# Fitting a nanobody to flavin reductase

How does a protein take hold of a surface that is both oily and charged? Our site, on a flavin reductase from Micrococcales, sets strands bearing leucine and valine beside loops rich in aspartate. Covering hydrocarbon is generally favorable, but stripping water from a charge has a price.

The target sequence is: MTDASPENRETISEIFKEIFGHHPAGVAIITATDEEGPVGLTASSVSSISADPAILGFSLAARRGSAAHIADADTYLVHLLDAENVELAKTFATHGAPRFGDVMNWETLPTGEPLLTDVSRVLRCRTLTQAQAGPALVFTAEVIEAARNDDPGTPLVYHRRAFHSLGEHSYII

The starting nanobody is: QLQLVESGGGLVQAGGSMRLSCAASRNLRISVEGWHRQAPGKQRELVAKIYGNSTSYADSVKGRFTISRDNTKNTVYLQMNSLKVEDTAVYYCAASVFFDWPSYWGQGTQVTVSS

Structure prediction before any mutation:
């Protein structure tokens, strides 16, 4: 009996990425600021945890760059994206892409957080819990303020490394 | 920073109509926009606000004033009909992201209603 060659065996990590690549996700951008200016990143891990009290959860893959600043922020904004926001989603997912300044529509809130003004659903958050999970950080956050447009766009979905929009063509029954 | 610029004010006879416009320098998808006014010697008061598809009005203007928004022009309007001398004031456009007091104000436009 011969074992499979190590070169031909998928690691659990490789299988995990393949399986979760087929798991559709909503798309969000998390923004914060500090003395060095506004930061943000695209996340597909935002989940509702509780409606009353209003609590959401998310994870940050590593404590580096924008993620480190968000992890240390007192408050931050969670932007839940529509399909019309897909270019923002790509920008905040791309290392080194120009952000803020004159390249996008945004404002500093009176409380300091950078608001992406083209987004129709925004939650202002404060961390309740933070825990290490391997290289990642897992957060639960209290929603301290929320705002929305009554005419939201169509949902933005991330699936198989691509962005999709839900609509009439995706309706089941 | 978001800038709000009012226009359309001026002198009008009592019983007349006037439309105020507020142009925003950028689109705020989640803002609550509105109009406030300040008559001489009085405190600034809310006149009308719009939030999504919802509108609300001060009692003193209900049935006479209508707030609306044109998102393609980033502009909020206040249509004022059946104007009274008591409507004489500086009218300010305002916006807020959350339901607190407005964070952004225009410079104001004078409306004068003569008898």
């Amino acid at each position: 009996m011969t074992d499979a060659s190590p070169e031909n065996r998928e690691t659990i990590s490789e299988i995990f990425k393949e399986i979760f690549g087929h798991h559709p996700a909503g798309v969000a951008i998390i923004t914060a600021t500090d003395e060095e200016g506004p930061v943000g990143l695209t996340a597909s891990s935002v989940s509702s945890i509780s409606a009353d009290p209003a609590i959401l959860g998310f994870s940050l893959a590593a404590r580096r760059g924008s993620a480190a600043h968000i992890a240390d922020a007192d408050t931050y904004l969670v932007h839940l994206l529509d399909a019309e926001n897909v270019e923002l989603a790509k920008t905040f997912a791309t290392h080194g892409a120009p952000r803020f300044g004159d390249v996008m529509n945004w404002e500093t809130l009176p409380t300091g957080e950078p608001l992406l003004t083209d987004v129709s659903r925004v939650l202002r958050c404060r961390t309740l819990t933070q825990a290490q999970a391997g290289p990642a950080l897992v957060f639960t956050a209290e929603v301290i303020e929320a705002a929305r447009n009554d005419d939201p766009g169509t949902p933005l979905v991330y699936h198989r490394r691509a962005f999709h929009s839900l609509g009439e063509h995706s309706y089941i029954i | 920073q978001l800038q709000l610029v009012e226009s359309g004010g001026g002198l009008v006879q009592a019983g007349g109509s006037m439309r105020l416009s507020c142009a925003a320098s950028r689109n705020l998808r989640i803002s609550v926009e509105g109009w406030h006014r300040q008559a001489p010697g009085k405190q600034r008061e809310l006149v009308a606000k719009i939030y999504g598809n919802s509108t609300s009005y001060a009692d003193s203007v209900k049935g006479r004033f209508t707030i609306s928004r044109d998102n393609t022009k980033n502009t909020v309007y206040l249509q004022m009909n059946s104007l009274k001398v008591e409507d004489t004031a500086v009218y300010y456009c305002a916006a807020s992201v959350f339901f607190d007091w407005p964070s952004y104000w225009g410079q104001g436009t004078q409306v004068t209603v003569s008898s």

All structures and binding effects here are computed rather than measured, and they may be mistaken. We compare each mutant with the baseline, the best design so far. Residues are numbered sequentially along each chain, with no antibody numbering scheme.

## 1. p.Asn53Ser

The swap p.Asn53Ser, in the binder's CDR2 loop, is expected to help. The starting design cannot be placed reliably on the target, whereas the new serine hydrogen-bonds to target Asp150 through both backbone and side chain. A small hydroxyl plausibly suits this acidic loop. We carry it forward.

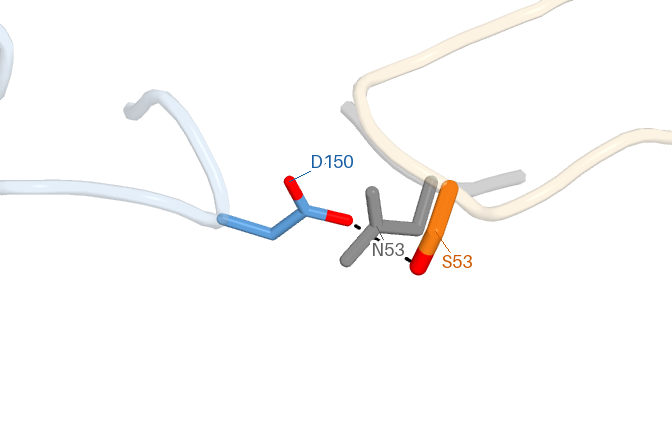
Here is p.Asn53Ser, with the old side chain in gray, the new one in orange and target Asp150 in blue. Throughout, dashed lines are the polar contacts of just the one model drawn; the text goes by what most predictions agree on, which may be fewer bonds.

## 2. p.Ser96Asp

In CDR3, p.Ser96Asp is inferior by the score. The serine has no consistent partner on the target, yet with aspartate the binder's placement becomes uncertain. The contacts don't explain why.

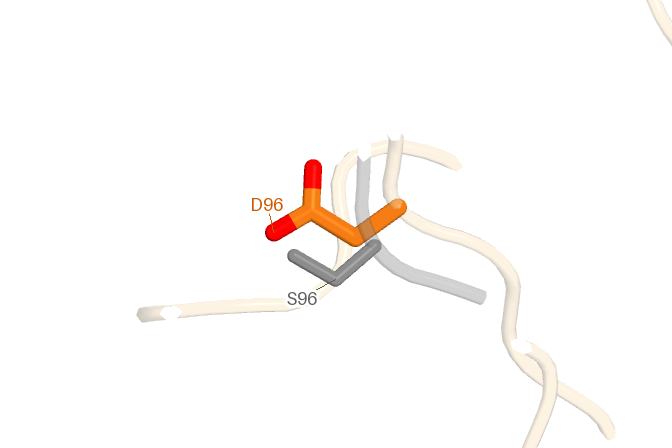
This is p.Ser96Asp, with no target residue near enough to draw.

## 3. p.Leu28Gly + p.Tyr104Arg

Together, p.Leu28Gly + p.Tyr104Arg are expected to hurt badly. The CDR1 leucine rests against target Thr117, while the CDR3 tyrosine grazes target Glu107, Thr108 and Pro110. The mutant yields no dependable complex. Glycine may loosen its loop, but we cannot separate that from the arginine's effect.

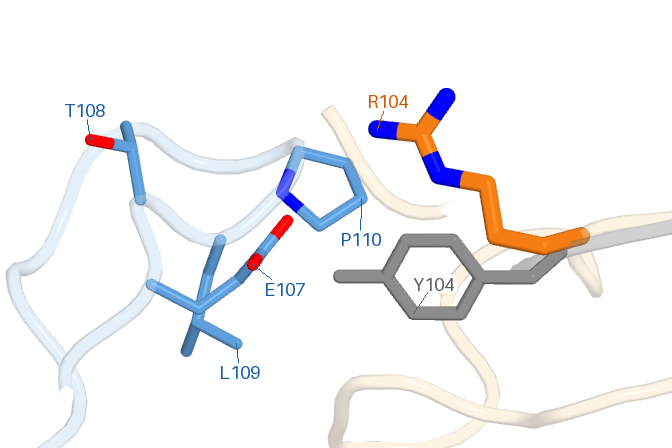
The p.Tyr104Arg swap is laid onto the baseline's pose, beside target Glu107, Thr108, Leu109 and Pro110.

## 4. p.Tyr51Asp + p.Gly52Ala

By the score, the CDR2 mutant p.Tyr51Asp + p.Gly52Ala is inferior. The tyrosine lies against target Arg148 and hydrogen-bonds to its backbone, and the glycine skims target Asp150. Afterward, the docking is uncertain. This baseline may need the tyrosine's contacts, or its loop may need glycine's flexibility.

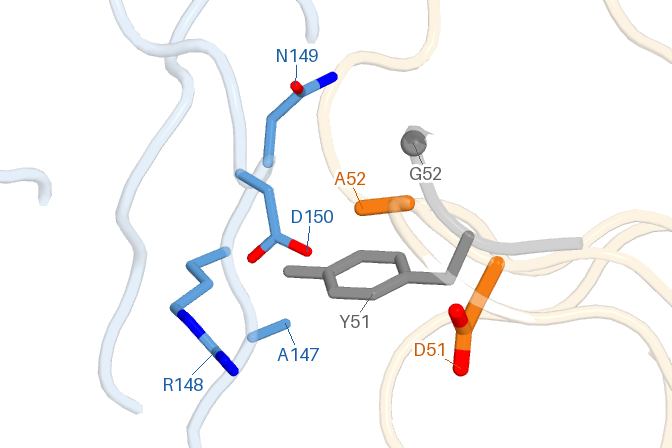
We see p.Tyr51Asp + p.Gly52Ala near target Ala147, Arg148, Asn149 and Asp150.

## 5. p.Leu28Pro + p.Ser54Ile

The pairing p.Leu28Pro + p.Ser54Ile is far inferior by the score. In the baseline, the leucine meets target Thr117 and the CDR2 serine brushes target Asp150; the mutant has no trustworthy orientation. Proline could distort CDR1, or isoleucine could sit poorly beside a carboxylate.

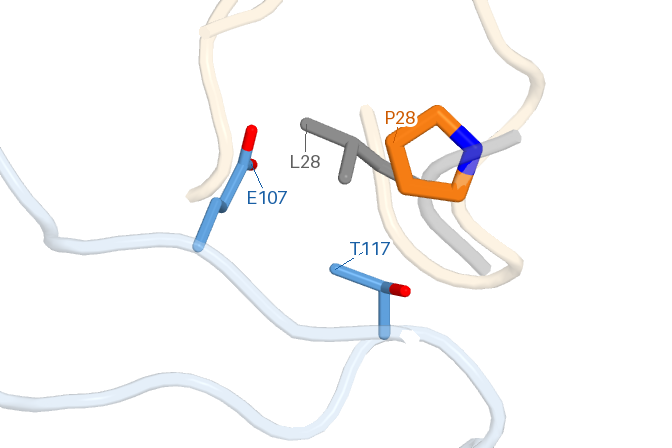
The p.Leu28Pro swap appears with target Glu107 and Thr117.

## 6. p.Tyr51His + p.Phe98Tyr

We expect p.Tyr51His + p.Phe98Tyr to hurt severely. Binder Phe98, in CDR3, nestles among target Leu77, Leu109, Val122, Arg124, Glu145, Ala146 and Ala147. An added hydroxyl may be costly to bury there, while histidine could disturb the contact with target Arg148. With no reliable structure for the mutant, both remain guesses.

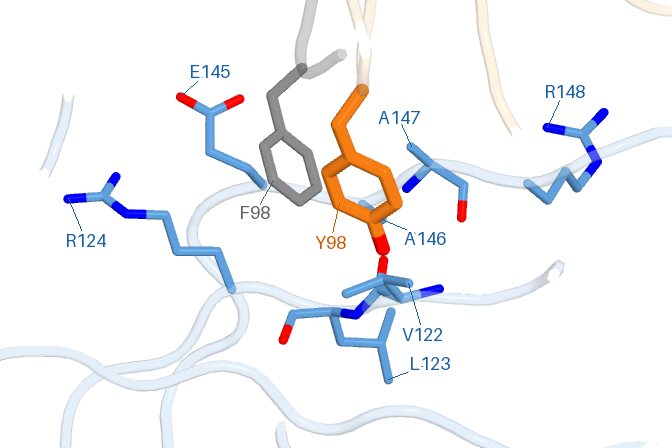
Laid onto the baseline's pose, p.Phe98Tyr is shown with target residues including Val122, Arg124 and Glu145.

## 7. p.Val97Tyr + p.Phe98Trp

Enlarging neighboring CDR3 residues, p.Val97Tyr + p.Phe98Trp is inferior by the score. The valine sits against target Leu109 and Leu115, beside the phenylalanine's patch on the strands. The mutant cannot be positioned with confidence, perhaps because the bigger side chains crowd this surface.

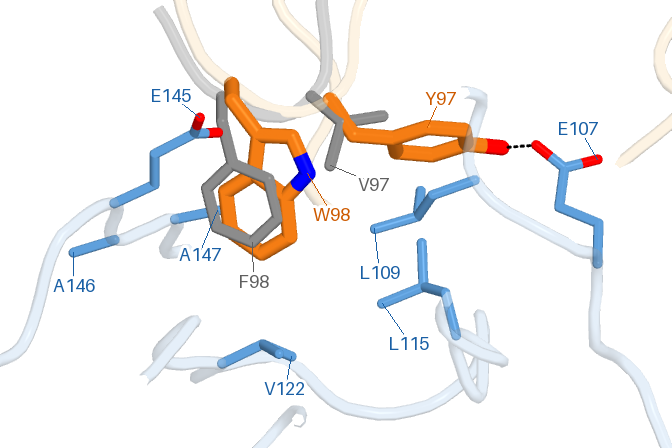
Target Leu109, Leu115, Val122 and Glu145 are among the residues around p.Val97Tyr + p.Phe98Trp.

## 8. p.Phe98Val

Going smaller with p.Phe98Val is expected to hurt a great deal. The phenylalanine reaches target Leu77, Val122, Ala147 and their neighbors, and with valine no convincing complex emerges. This swap stands alone, so we can infer that a short branched side chain poorly replaces the broad ring.

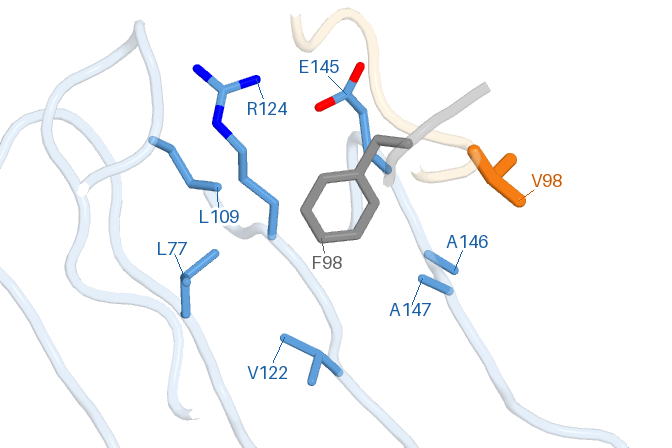
Here p.Phe98Val faces target residues including Leu77, Leu109, Val122 and Ala147.

## 9. p.Ser103Ile

Farther along CDR3, p.Ser103Ile comes out inferior by the score. The serine only just reaches target Pro110, and the mutant's placement is unresolved. So light a contact offers little explanation.

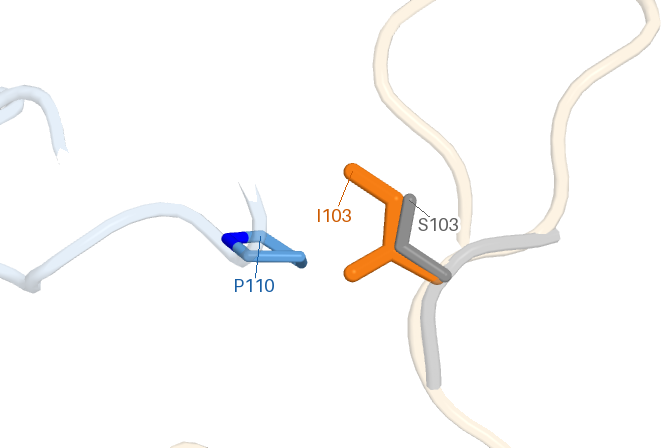
Target Pro110 is drawn beside p.Ser103Ile, overlaid on the baseline's pose.

## 10. p.Asn27Asp + p.Phe99Ile

With p.Asn27Asp + p.Phe99Ile, we get a far inferior design by the score. The CDR1 asparagine grazes target Thr117 and the CDR3 phenylalanine grazes target Glu145; the mutant has no settled position. These faint contacts don't account for the drop, though extra negative charge or altered loop shape might.

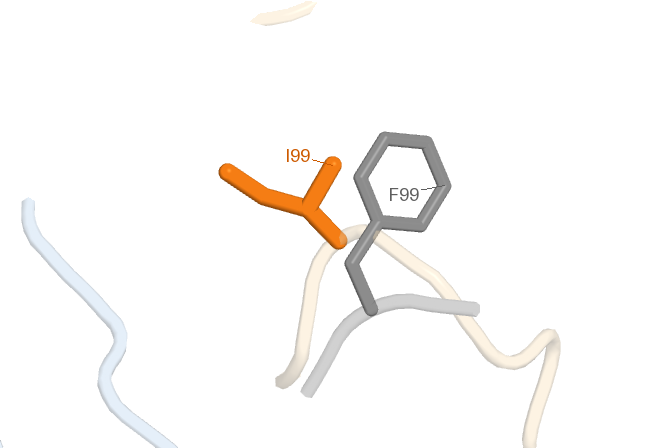
The p.Phe99Ile swap is shown without target residues, since none lies close enough.

## 11. p.Arg29Lys + p.Ile30Leu

The CDR1 swaps p.Arg29Lys + p.Ile30Leu are expected to hurt. The arginine forms a salt bridge with target Glu84 and hydrogen bonds with target Thr117, Asn149 and Asp151. The isoleucine tucks against target Leu115, Ser120, Val122, Ala147 and Arg148. Charge and hydrophobicity are preserved, yet the docking becomes doubtful, suggesting that exact shape matters at one or both positions.

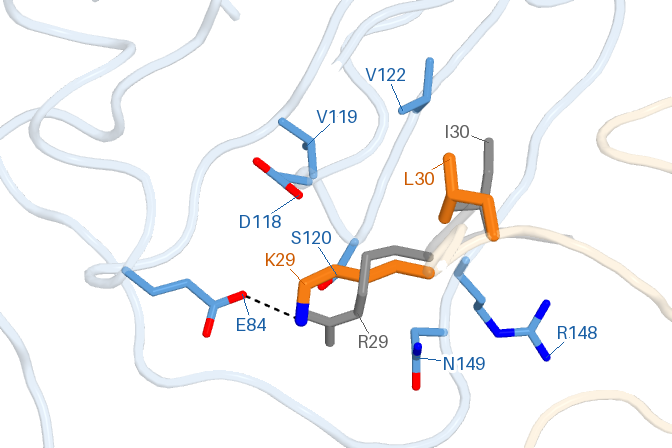
We see p.Arg29Lys + p.Ile30Leu amid target residues including Glu84, Ser120, Val122 and Arg148.

## 12. p.Ser31Phe + p.Val32Ile

Also in CDR1, p.Ser31Phe + p.Val32Ile is superior by the score. Neither original residue steadily engages the target. The phenylalanine now lies against target Leu115 and Thr117, while the isoleucine still has no regular partner. Elsewhere, binder Leu2 meets target Glu107, binder Leu28 leaves target Thr117, and binder Arg29 loses its backbone bond to target Thr117 and its contact with target Asp118.

Covering the target's leucine is a plausible benefit, although neither swap is tested alone. Both enter the baseline.

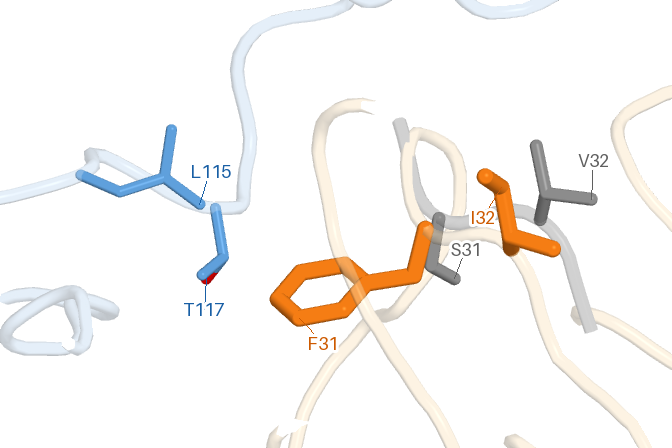
Target Leu115 and Thr117 accompany p.Ser31Phe + p.Val32Ile.

## 13. p.Val97Lys

Back in CDR3, p.Val97Lys is expected to hurt sharply. In this baseline the valine leans on target Leu109, and lysine leaves the complex undefined. The likely difficulty is bringing a charge onto a hydrocarbon surface.

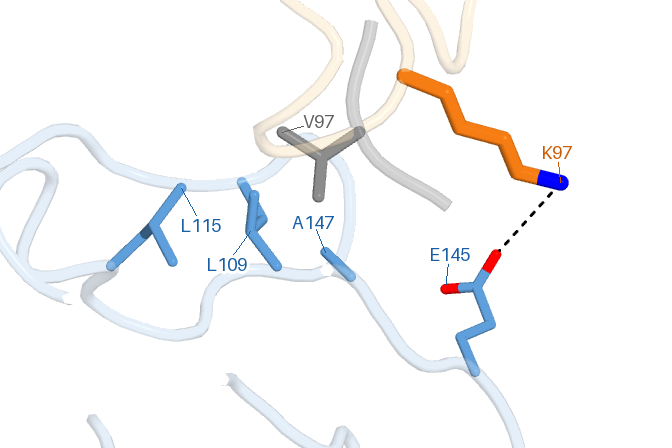
This view shows p.Val97Lys with target Leu109, Leu115, Glu145 and Ala147.

## 14. p.Phe98Tyr

On its own, p.Phe98Tyr is inferior by the score. The ring keeps target Leu109 and Glu145 but gives up Leu77, Arg124, Ala146 and Ala147. Binder Ser53 also loses a hydrogen bond to target Asp150. New CDR1 contacts with target Asn105, Trp106 and Thr117 apparently fail to compensate. The hydroxyl seems to keep the ring from seating fully.

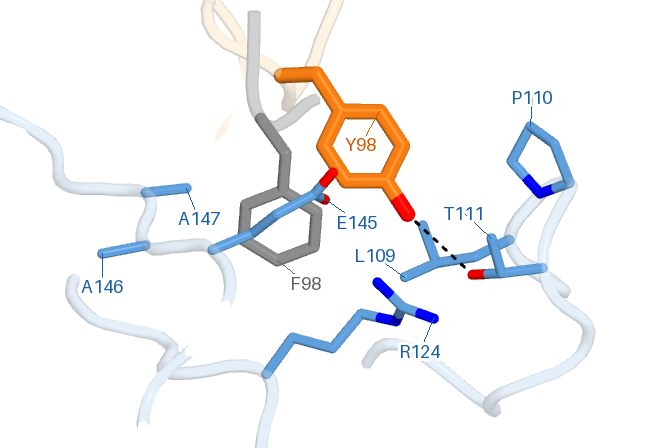
The p.Phe98Tyr swap is drawn with target residues including Leu109, Arg124 and Glu145.

## 15. p.Phe99Pro

Next door, p.Phe99Pro is expected to help. By now the phenylalanine has no lasting target contact, and proline merely brushes target Ala146. Other contacts shift: binder Arg26 meets target Trp106, binder Asn27 hydrogen-bonds through its backbone to target Thr117, and binder Arg29 gains a salt bridge with target Asp82. Binder Phe98, meanwhile, lets go of target Leu77 and Leu109.

Proline may stiffen CDR3 and adjust how the whole binder sits. We keep it.

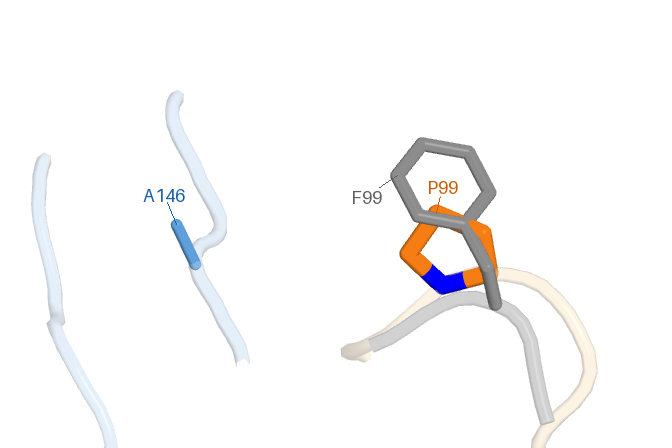
Here p.Phe99Pro appears beside target Ala146.

## 16. p.Trp101Pro

By the score, p.Trp101Pro is inferior. This CDR3 tryptophan covers target Leu109, Pro110, Thr111, Arg124 and Glu145, and hydrogen-bonds to that glutamate. Proline maintains none of this, and contacts from the other loops to target Leu115, Thr117 and Asp150 also disappear. The indole probably suits this mixed surface by offering both a wide face and a hydrogen-bond donor.

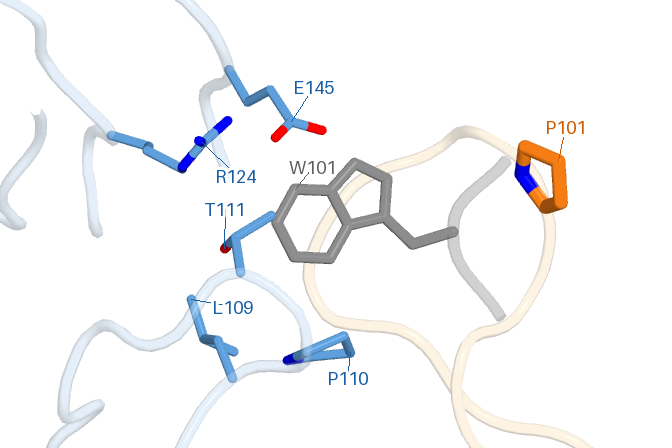
Around p.Trp101Pro are target Leu109, Pro110, Thr111, Arg124 and Glu145.

## 17. p.Tyr51Asp + p.Ser96Asp

The combination p.Tyr51Asp + p.Ser96Asp is superior by the score and becomes the baseline. The tyrosine at this stage only skims target Asp150. Its replacement fits against target Asn149 and Asp150 and hydrogen-bonds to the latter's backbone, despite the nearby like charge. Binder position 96 still lacks a steady contact. Binder Ile30 gains a backbone bond with target Val119, while binder Ser53 and Ser54 lose theirs to target Asp150, against which Ser54 now rests.

Each swap appears in an inferior mutant earlier. The changed baseline, the pairing or the retained binder Gly52 could matter; these comparisons cannot tell us which.

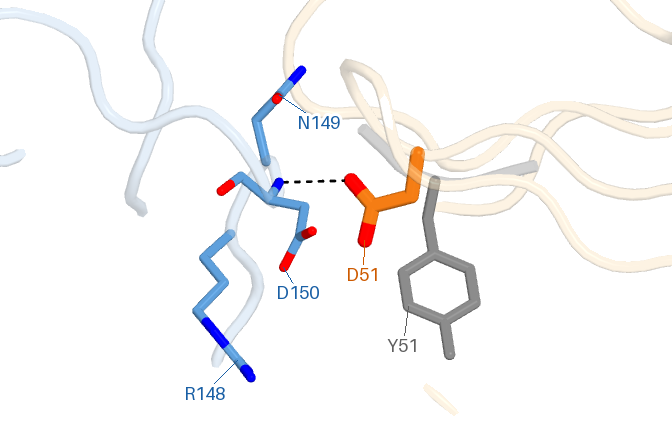
We see p.Tyr51Asp alongside target Arg148, Asn149 and Asp150.

## 18. p.Arg29Asp

Reversing a CDR1 charge with p.Arg29Asp is expected to hurt greatly. The arginine forms salt bridges with target Asp82 and Glu84 and runs along target Thr117 through Ser120. With aspartate, no credible arrangement is found, probably because attraction to those carboxylates turns into repulsion.

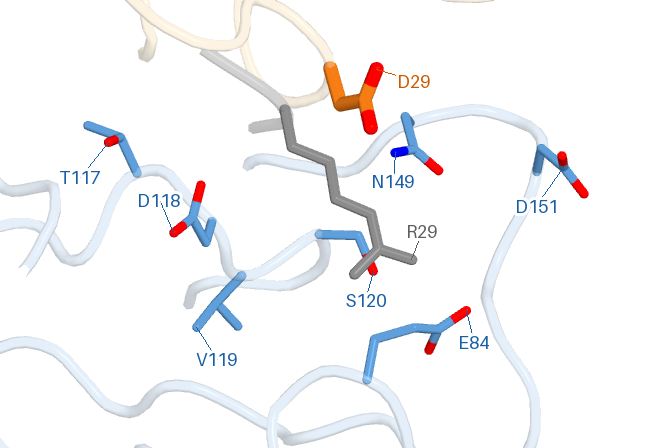
The p.Arg29Asp swap is shown among target residues including Glu84, Thr117, Asp118 and Asp151.

## What this target wants

The best design is mutant 17, far superior to the start by the score. It carries p.Ser31Phe + p.Val32Ile + p.Tyr51Asp + p.Asn53Ser + p.Ser96Asp + p.Phe99Pro, and its interface is predicted with confidence.

Its sequence is: QLQLVESGGGLVQAGGSMRLSCAASRNLRIFIEGWHRQAPGKQRELVAKIDGSSTSYADSVKGRFTISRDNTKNTVYLQMNSLKVEDTAVYYCAADVFPDWPSYWGQGTQVTVSS

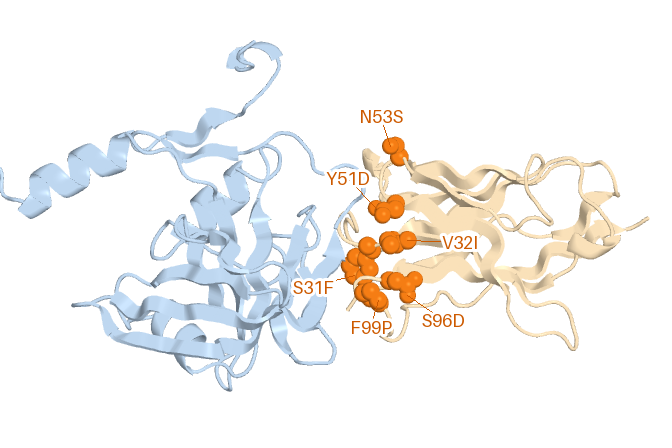
The whole complex shows the target in pale blue, the binder in pale orange and the side chains changed from the start as orange spheres.

Over the target's strands, the predictions favor closely fitted hydrophobic side chains: binder Ile30, Phe31 and Val97 around target Leu115, binder Phe98 against target Val122 and Ala147, and binder Trp101 spanning target Leu109 and Glu145.

At the acidic loops, they favor polar partners. Binder Arg29 supplies positive charge to target Asp82 and Glu84, and binder Arg26 does the same for target Glu107 on a strand. Short side chains at binder positions 51, 53 and 54 hydrogen-bond with target Asp150 and Asp151, with Ser53 ending up at the latter. Binder Pro99 seems to contribute through loop shape, while the separate worth of binder Ile32 and Asp96 remains unknown.

The predictions argue against lysine at binder position 97, aspartate at 29, shrinking or hydroxylating Phe98, and giving up the indole at 101. They also favor revisiting a rejected swap once its surroundings have changed.